Redesigning an antibody Fv against CutA

The target is the periplasmic divalent cation tolerance protein CutA from Thermodesulfobacteriaceae.

Target sequence: MSGEVVLLYVTAGSQEEALKIAKTLVEERLCACVNVFPEISSIYWWEGKVQEDREAVLLVKTRREFAEKVKSRILEIHSYTCPCILEIPVIGGHEAFIDWILMETRSS

Starting Fv, with each chain numbered sequentially: VH: EVQLQQSGPELVKPGASVKMSCKASGYDFTASSIHWVKQKPGQGLEWIGFILPNPGDTKYNEKFKGKATLTSDKSSSTAYMELSSLTSKDSAVYYCARYDLDTNALDYWGQGTTLTVSS VL: DVLMTQTPLSLPVSLGDQASISCRSSQSVGPRGGPQPVEWYLQKPGQSPKLLIYKVSNRASGVPDRFSGSGSGTDFTLKISRVEAEDLGVYYCFQRAGGGRTFGGGTKLEIK

Folding the sequences together gives this model.
């Protein structure tokens, strides 16, 4: 069972913000890599009306034991008061890629 | 064990600039941001901003943009704050504090640097 | 920015009393707003602030169990079950909103 890695799904106000967050996390070794999707449509209810916004998305690939530190760093630097930060368990995958994530996020 | 040692008191004239320091020890300086906080005499605390020593990114309270500049030196484990165009409103004690990722909080504080701006 | 309102501004107590300090935040507006956790800090006379409570209710290392934090939404409370002389000082709540951070105005805990 491959419960050693997780994805974090994160939204940000712009590609520029998403790239700043991504680079911070990778440079600190809090994750192995981040995919940044520069623009999505976000559709949701707000004050009784359906809204549509443009946002950016980050997919953060890291070891499960780092997930709380990653969430903490994102919260520290994020421009949103309540950003979307969702942890997605990885139930399996290509073992060599999983090993690479673990190697890039090892302590010291 | 974790310590933040701030530079000594400053007495400066209006219009000048001052640069104060916050030297960290007992932890990996590059793994935590340093936040700065102002406290005027007899008053409450006001958040100024932070710096992440790696990669050097900063964020500022809007009130302090243009007033405060945050920098750091990884080789000496020291964070700096420069205050420019000083007025008497800048007279205060300034604290640095470490942001801890496990608590999402400022878990260690420096002793404070007293700045007095007088003519 | 979020406004943090602490009550009372001054809380006179006798040693051994219970004390209760309230903090109310204005909620950040907009679809990316909403309730956020708070921290509590104590500044004793002549000292730097010190972390007491993080994430609403967790005591920082070395903080006695007579301190407890609670709350949700925009309303938060710090309680001290039996006030000791070392607890005197000014208590601040603190919250992150919109990339910024805001302290409450402070509550001075002092002897009657």

Every structure and binding outcome here comes from prediction, and nothing has been measured.

1. What happens when heavy Asn104Ser is combined with light Arg96Gln and Arg101Lys? The variant ranks far worse than the starting design, which remains the baseline. Light Arg96 hydrogen-bonds to the backbone of target Leu75, Tyr80 and Thr81, whereas the shorter, neutral glutamine only grazes Leu75. Light Ser28 and Gly98 also lose their bonds to target Thr81. The other changes preserve hydrogen bonds to target Ser72 and Glu76, making light position 96 the main suspect.

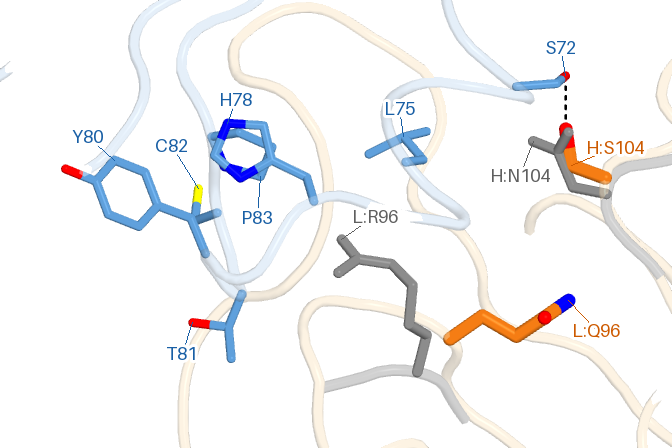
Light Arg96Gln and heavy Asn104Ser, with old side chains gray, new ones orange, and target residues including Ser72, Leu75 and Thr81 blue. Throughout, dashed lines are the polar contacts of just the one model drawn; only those that persist from model to model count as bonds in the text.

2. How do heavy Leu52Gln and Pro55Tyr fare with light Arg32Asn? Predicted binding is reduced. Light Asn32 keeps the backbone pairing with target Thr81 and Cys82, but lacks the charge for arginine's salt bridges to Asp53 and Glu55. Heavy Gln52 adds contact with target Glu28, while heavy Tyr55 meets target Glu27 where proline met Thr24. Hydrogen bonds also come and go elsewhere, so the lost charge may be only part of the cause.

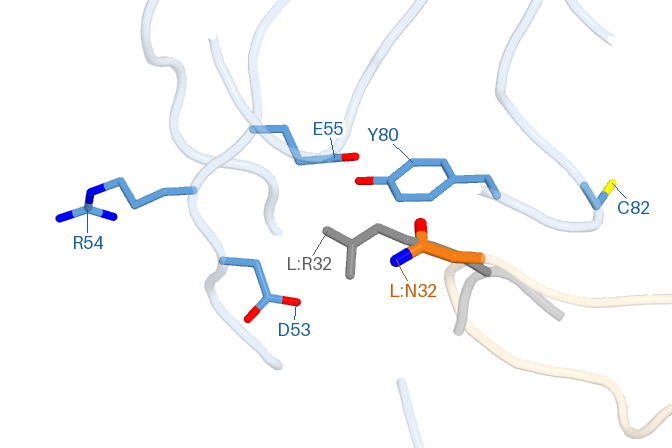
Light Arg32Asn beside target Asp53, Glu55 and Tyr80.

3. What about light Arg32His, Arg96Leu and Ala97Tyr together? This variant is far inferior by the score. It cannot be placed reliably on CutA, so its contacts are unknown. It removes well-connected arginines and puts a large ring where alanine just brushes target Thr81, and any of these changes could contribute.

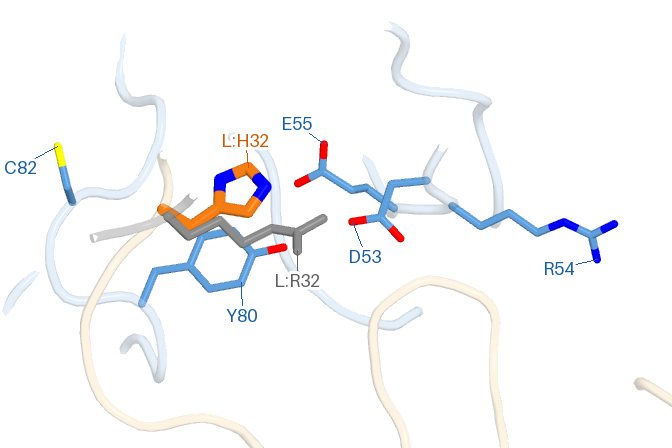
Light Arg32His with target Asp53, Glu55 and Cys82.

4. What do the conservative light changes Ser28Thr and Arg96Lys do? They are predicted to impair binding. Light Thr28 loses serine's hold on target Thr81. Light Lys96 still hydrogen-bonds to the target backbone, at Leu75 and His78, but no longer at Tyr80 or Thr81, and light Gly98 loses its bond to target Thr81 too. Similar chemistry seems insufficient to preserve the fit around this target loop.

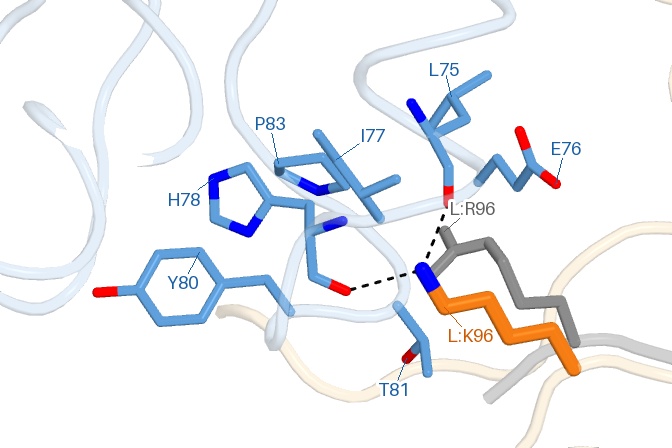
Light Arg96Lys near target Leu75, His78 and Thr81.

5. Where does heavy Pro55Thr with light Pro31Phe and Gly33Gln rank? It ranks better and becomes the baseline. Like the proline before it, light Phe31 rests against target Tyr44 and Trp46, an aromatic surface that plausibly suits another ring. The backbones of light Gln33 and Gly34 gain hydrogen bonds to target Thr81, although light Ser28 lets go of it. Heavy Thr55 only skims the target. The contacts point toward CDR-L1, the first light-chain binding loop, without singling out one change.

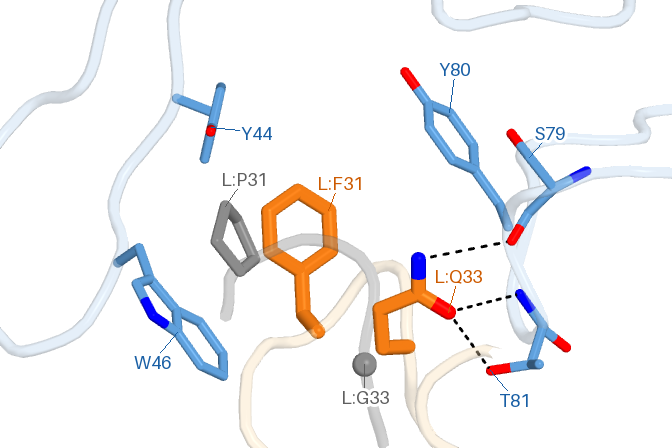
Light Pro31Phe and Gly33Gln with target Tyr44, Trp46 and Thr81.

6. What follows from heavy Leu52Phe and Tyr99Gln plus light Gly98Tyr? Predicted binding is greatly reduced, and no dependable arrangement of the complex emerges. In the baseline, heavy Leu52 lies against target Arg73 and Ile77, heavy Tyr99 against target Glu76, and light Gly98 close to target Thr81. The added rings may crowd these sites, though that is a guess.

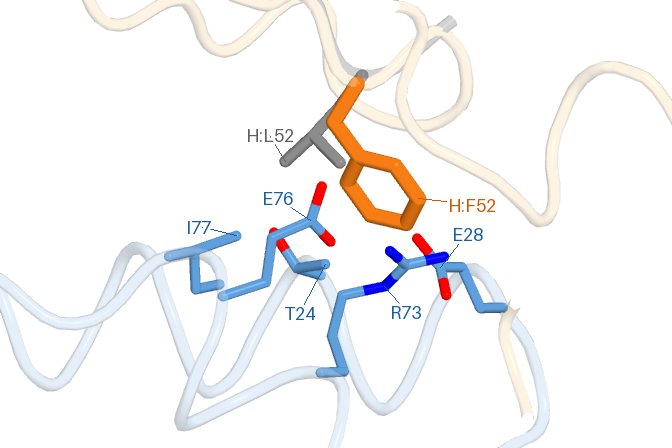
Heavy Leu52Phe overlaid on the baseline pose, near target Arg73, Glu76 and Ile77.

7. How does the complex respond to heavy His35Arg and Leu101His with light Arg96Tyr? The changes are predicted to destabilize it severely, leaving the Fv's position uncertain. Each replaces an engaged residue. Heavy His35 hydrogen-bonds to target Glu76, heavy Leu101 nestles among target Leu30, Lys69, Ser72 and Arg73, and light Arg96 grips the target backbone. Their effects cannot be separated.

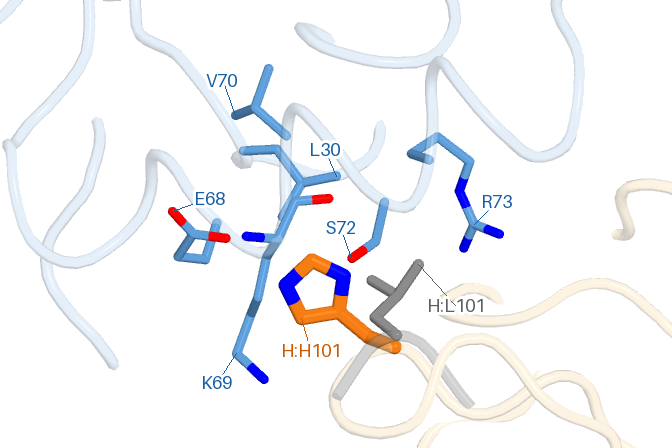
Heavy Leu101His superimposed on the baseline pose, among target Leu30, Lys69, Ser72 and Arg73.

8. What if heavy Ser33Glu and Tyr99Arg accompany light Arg32Met? The variant ranks far worse and yields no trustworthy model of the interface. Heavy Ser33 and Tyr99 both meet target Glu76 in the baseline, so a glutamate replacing the serine could face a like charge. Methionine also cannot supply light Arg32's salt bridges to target Asp53 and Glu55.

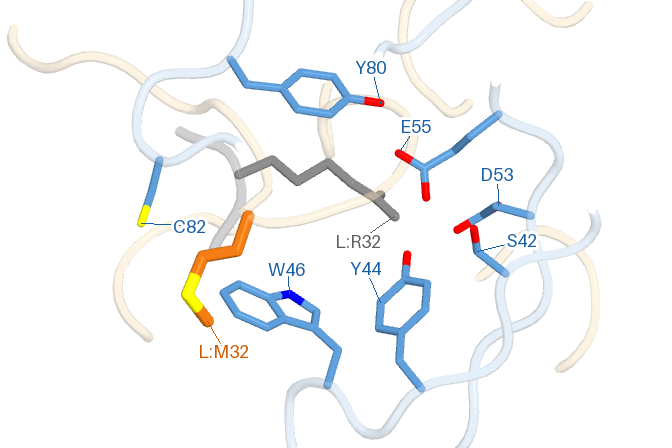
Light Arg32Met beside target Tyr44, Asp53 and Glu55.

9. How do heavy Ser32Val and Leu52Phe perform with light Ala97Ser? By the score they are far inferior, and the binding geometry is unresolved. Heavy Ser32 and light Ala97 have only glancing contact with target Arg73 and Thr81, respectively. Heavy Leu52Phe recurs from variant 6, suggesting that the ring fits poorly beside target Arg73, although it is never tested alone.

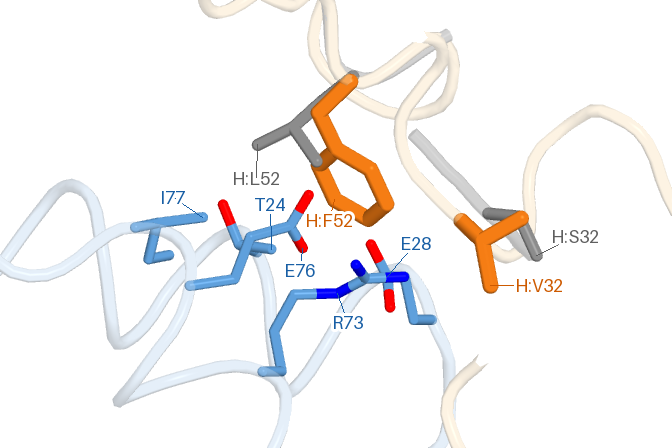
Heavy Leu52Phe and Ser32Val laid onto the baseline pose, with target Glu28, Arg73 and Ile77.

10. What is the effect of light Val29Glu and Gly34Arg? The pair is predicted to improve binding and is carried forward. Light Arg34 keeps glycine's backbone hydrogen bond to target Thr81 and adds contact with Trp46 and Cys82. Light Glu29 just reaches target Trp46 and Glu47, where valine has no lasting contact. Arginine's long chain and flat tip often suit tryptophan, making it the likelier contributor.

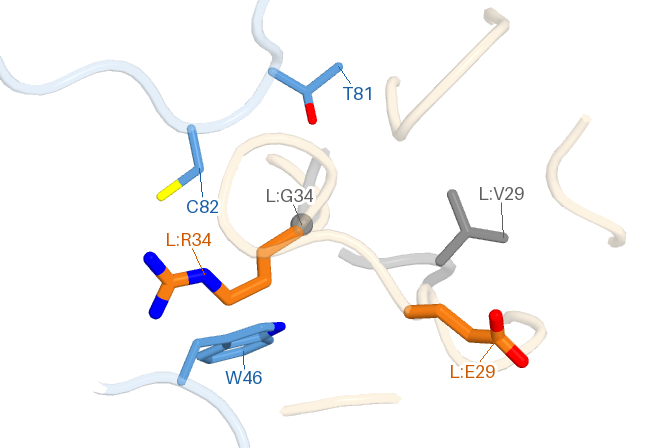
Light Gly34Arg and Val29Glu near target Trp46, Thr81 and Cys82.

11. What comes of light Gly30Ile, Phe31Asn and Gly98Tyr? Predicted binding is sharply reduced. Light Asn31 still meets target Tyr44 and Trp46 and even hydrogen-bonds to the tyrosine, while the residues replacing glycine remain marginal to the interface. Nearby, light Arg34 loses contact with target Trp46. The contacts hardly explain so large a drop, which may reflect the missing ring or loops that need glycine's flexibility.

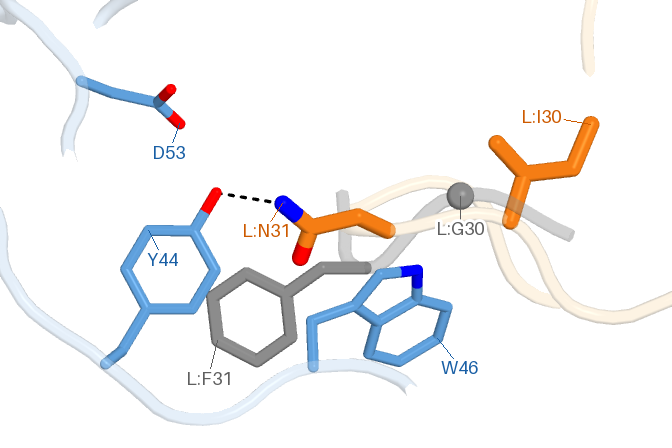
Light Phe31Asn and Gly30Ile with target Tyr44, Trp46 and Asp53.

12. How does heavy Lys59Tyr and Tyr99His with light Arg32His compare? This combination is superior by the score and becomes the baseline. Heavy Tyr59 settles against hydrophobic target Ile77, which lysine scarcely reaches. Heavy His99 keeps tyrosine's contact with target Glu76 and adds a hydrogen bond to it. Light His32 trades the salt bridges to target Asp53 and Glu55 for a hydrogen bond to Asp53, retaining the backbone pairing with Thr81 and Cys82. Those salt bridges thus appear dispensable here. The same histidine is present in variant 3, a reminder that a group's result need not apply to each member.

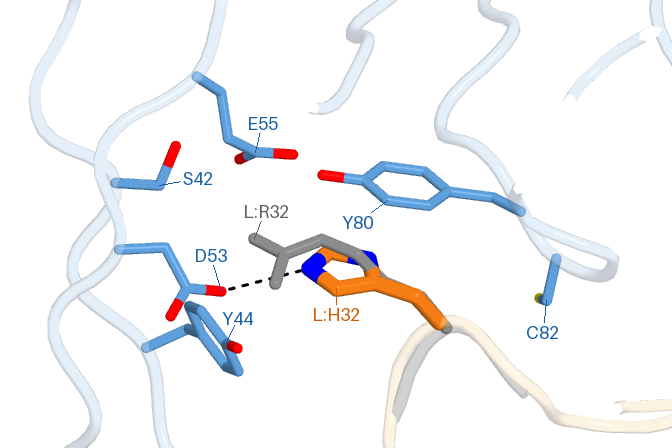
Light Arg32His near target Tyr44, Asp53, Glu55 and Tyr80.

13. What does pairing heavy His99Asn with light Arg101Tyr do? It is predicted to impair binding severely, with no reliable placement of the Fv. Both replaced residues hydrogen-bond to target Glu76, the histidine to its side chain and the arginine to its backbone. A loosened hold on that glutamate is a reasonable explanation.

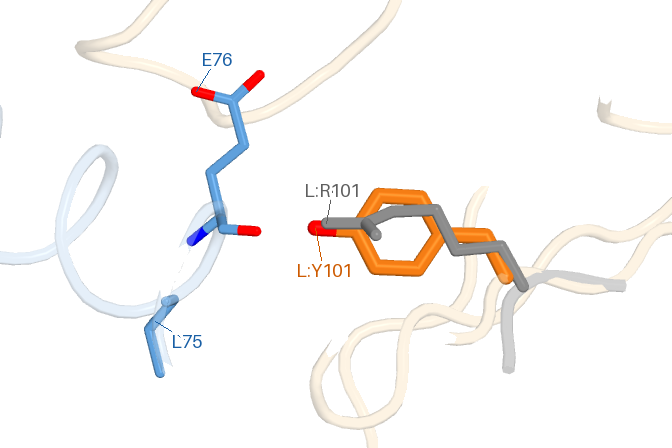
Light Arg101Tyr overlaid on the baseline pose, beside target Leu75 and Glu76.

14. Where do heavy Leu101Asp and light Phe31Met leave the design? It ranks worse. Heavy Asp101 gains salt bridges to target Lys69 and Arg73 but gives up leucine's close fit with Leu30 and Arg73, and heavy Asp102 loses its own bridge to target Lys69. Light Met31 retains phenylalanine's partners, target Tyr44 and Trp46. The new charge pairs may not repay the loss of hydrophobic contact and the cost of taking aspartate out of water.

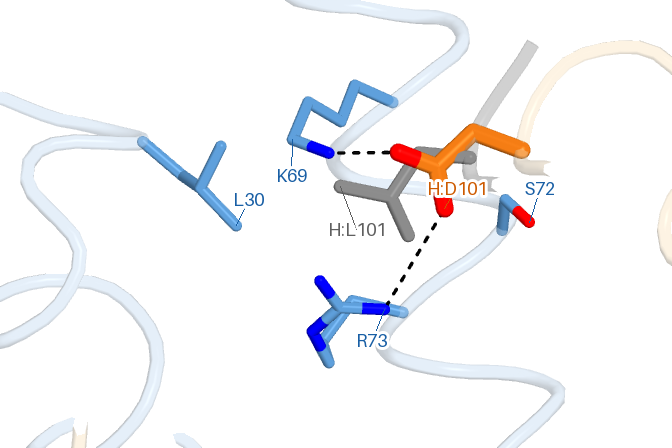
Heavy Leu101Asp among target Leu30, Lys69, Ser72 and Arg73.

15. What about heavy Leu52Tyr alongside light Gly30Met and Gln33His? They are predicted to destabilize the complex greatly. Heavy Tyr52 keeps leucine's contact with target Arg73, reaches Thr24 and hydrogen-bonds to Glu28. Light His33 adds contact with target Tyr80, and light Met30 stays peripheral. Against these gains, light Gln36 releases target Leu75 and heavy Asn54 leaves target Glu28. The size of the drop is not evident from these contacts.

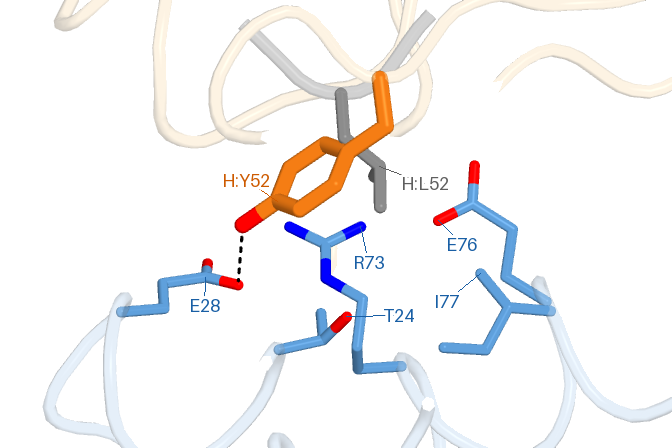
Heavy Leu52Tyr with target Thr24, Glu28 and Arg73.

16. How do heavy Ser32Thr, Ser33Asp and Asp57Phe fare? The variant ranks far worse, and its model is too uncertain to read. Heavy Ser32 and Asp57 sit at the fringe of the baseline interface, whereas heavy Ser33 hydrogen-bonds to target Glu76. As in variant 8, an acid at that position may repel the glutamate.

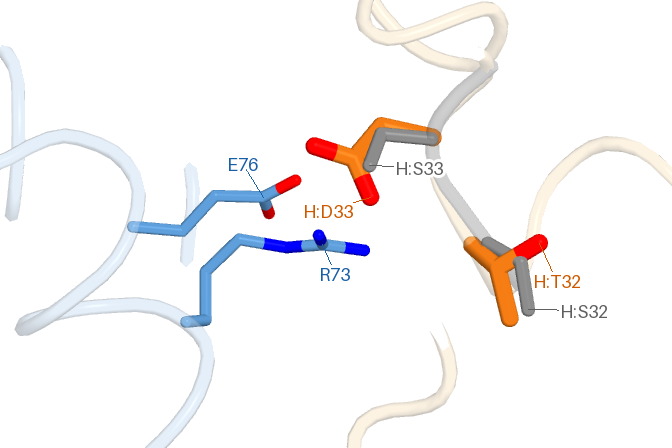
Heavy Ser33Asp and Ser32Thr superimposed on the baseline pose, near target Arg73 and Glu76.

17. What results from heavy Phe50Leu with light Phe31Tyr and Arg96Leu? Predicted binding is greatly reduced. Leucine's side chain cannot make light Arg96's hydrogen bonds to the backbone of target Leu75, Glu76 and His78, and it finds no stable partner. Heavy Leu50 loses target Ile77, while light Tyr31 preserves the aromatic contacts. The missing arginine is again the likeliest cause.

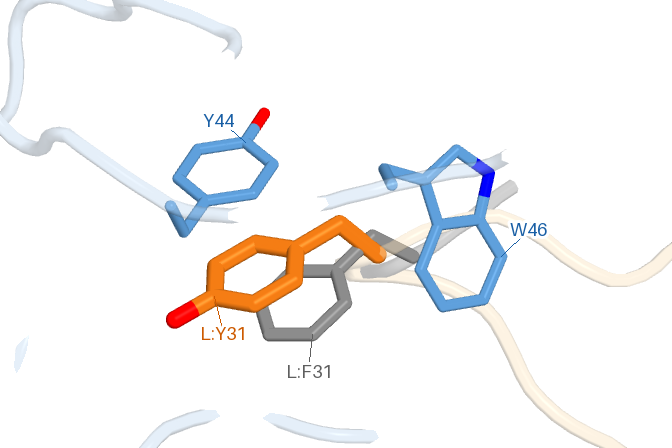
Light Phe31Tyr beside target Tyr44 and Trp46.

The best design overall is variant 12, which ranks far better than the start and has a confidently predicted interface. It carries heavy Pro55Thr, Lys59Tyr and Tyr99His, plus light Val29Glu, Pro31Phe, Arg32His, Gly33Gln and Gly34Arg.

Final Fv: VH: EVQLQQSGPELVKPGASVKMSCKASGYDFTASSIHWVKQKPGQGLEWIGFILPNTGDTYYNEKFKGKATLTSDKSSSTAYMELSSLTSKDSAVYYCARHDLDTNALDYWGQGTTLTVSS VL: DVLMTQTPLSLPVSLGDQASISCRSSQSEGFHQRPQPVEWYLQKPGQSPKLLIYKVSNRASGVPDRFSGSGSGTDFTLKISRVEAEDLGVYYCFQRAGGGRTFGGGTKLEIK

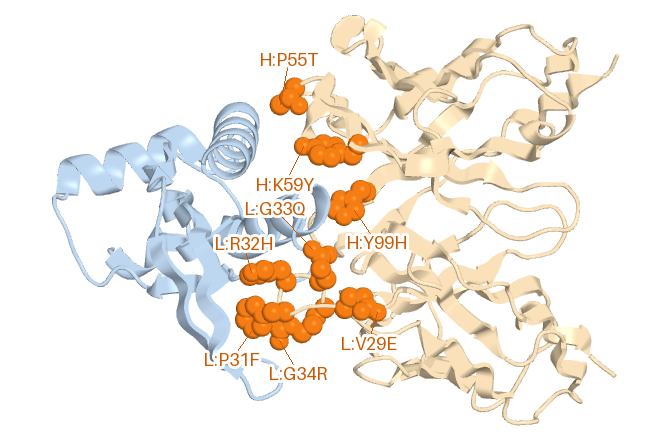
The whole final complex, with CutA pale blue, the Fv pale orange and side chains that differ from the start as orange spheres.

What does CutA want from a binder? Every variant combines changes, so preferences at single positions are inferences. Around target Glu76, the predictions favor hydrogen-bond donors: heavy Ser33, His35 and His99 for its side chain, and light Arg101 for its backbone. They favor arginine at light 96 to reach the target backbone around Leu75. Along the same target helix, they favor leucines at heavy 52 and 101 near Arg73, and aromatic rings at heavy 50 and 59 against Ile77.

In CDR-L1, the predictions favor light Phe31 and Arg34 against the target's aromatic patch of Tyr44 and Trp46, with the backbone of light 32 to 34 bonded to target Thr81 and Cys82. Either histidine or arginine can serve at light 32 as a partner for target Asp53.

They argue against acids at heavy 33 or 101, aromatic rings at heavy 52, bulky replacements for light Gly30 or Gly98, and giving up light Arg96, even for lysine. A new hydrogen bond or salt bridge does not by itself mean better predicted binding, especially when neighboring contacts are lost.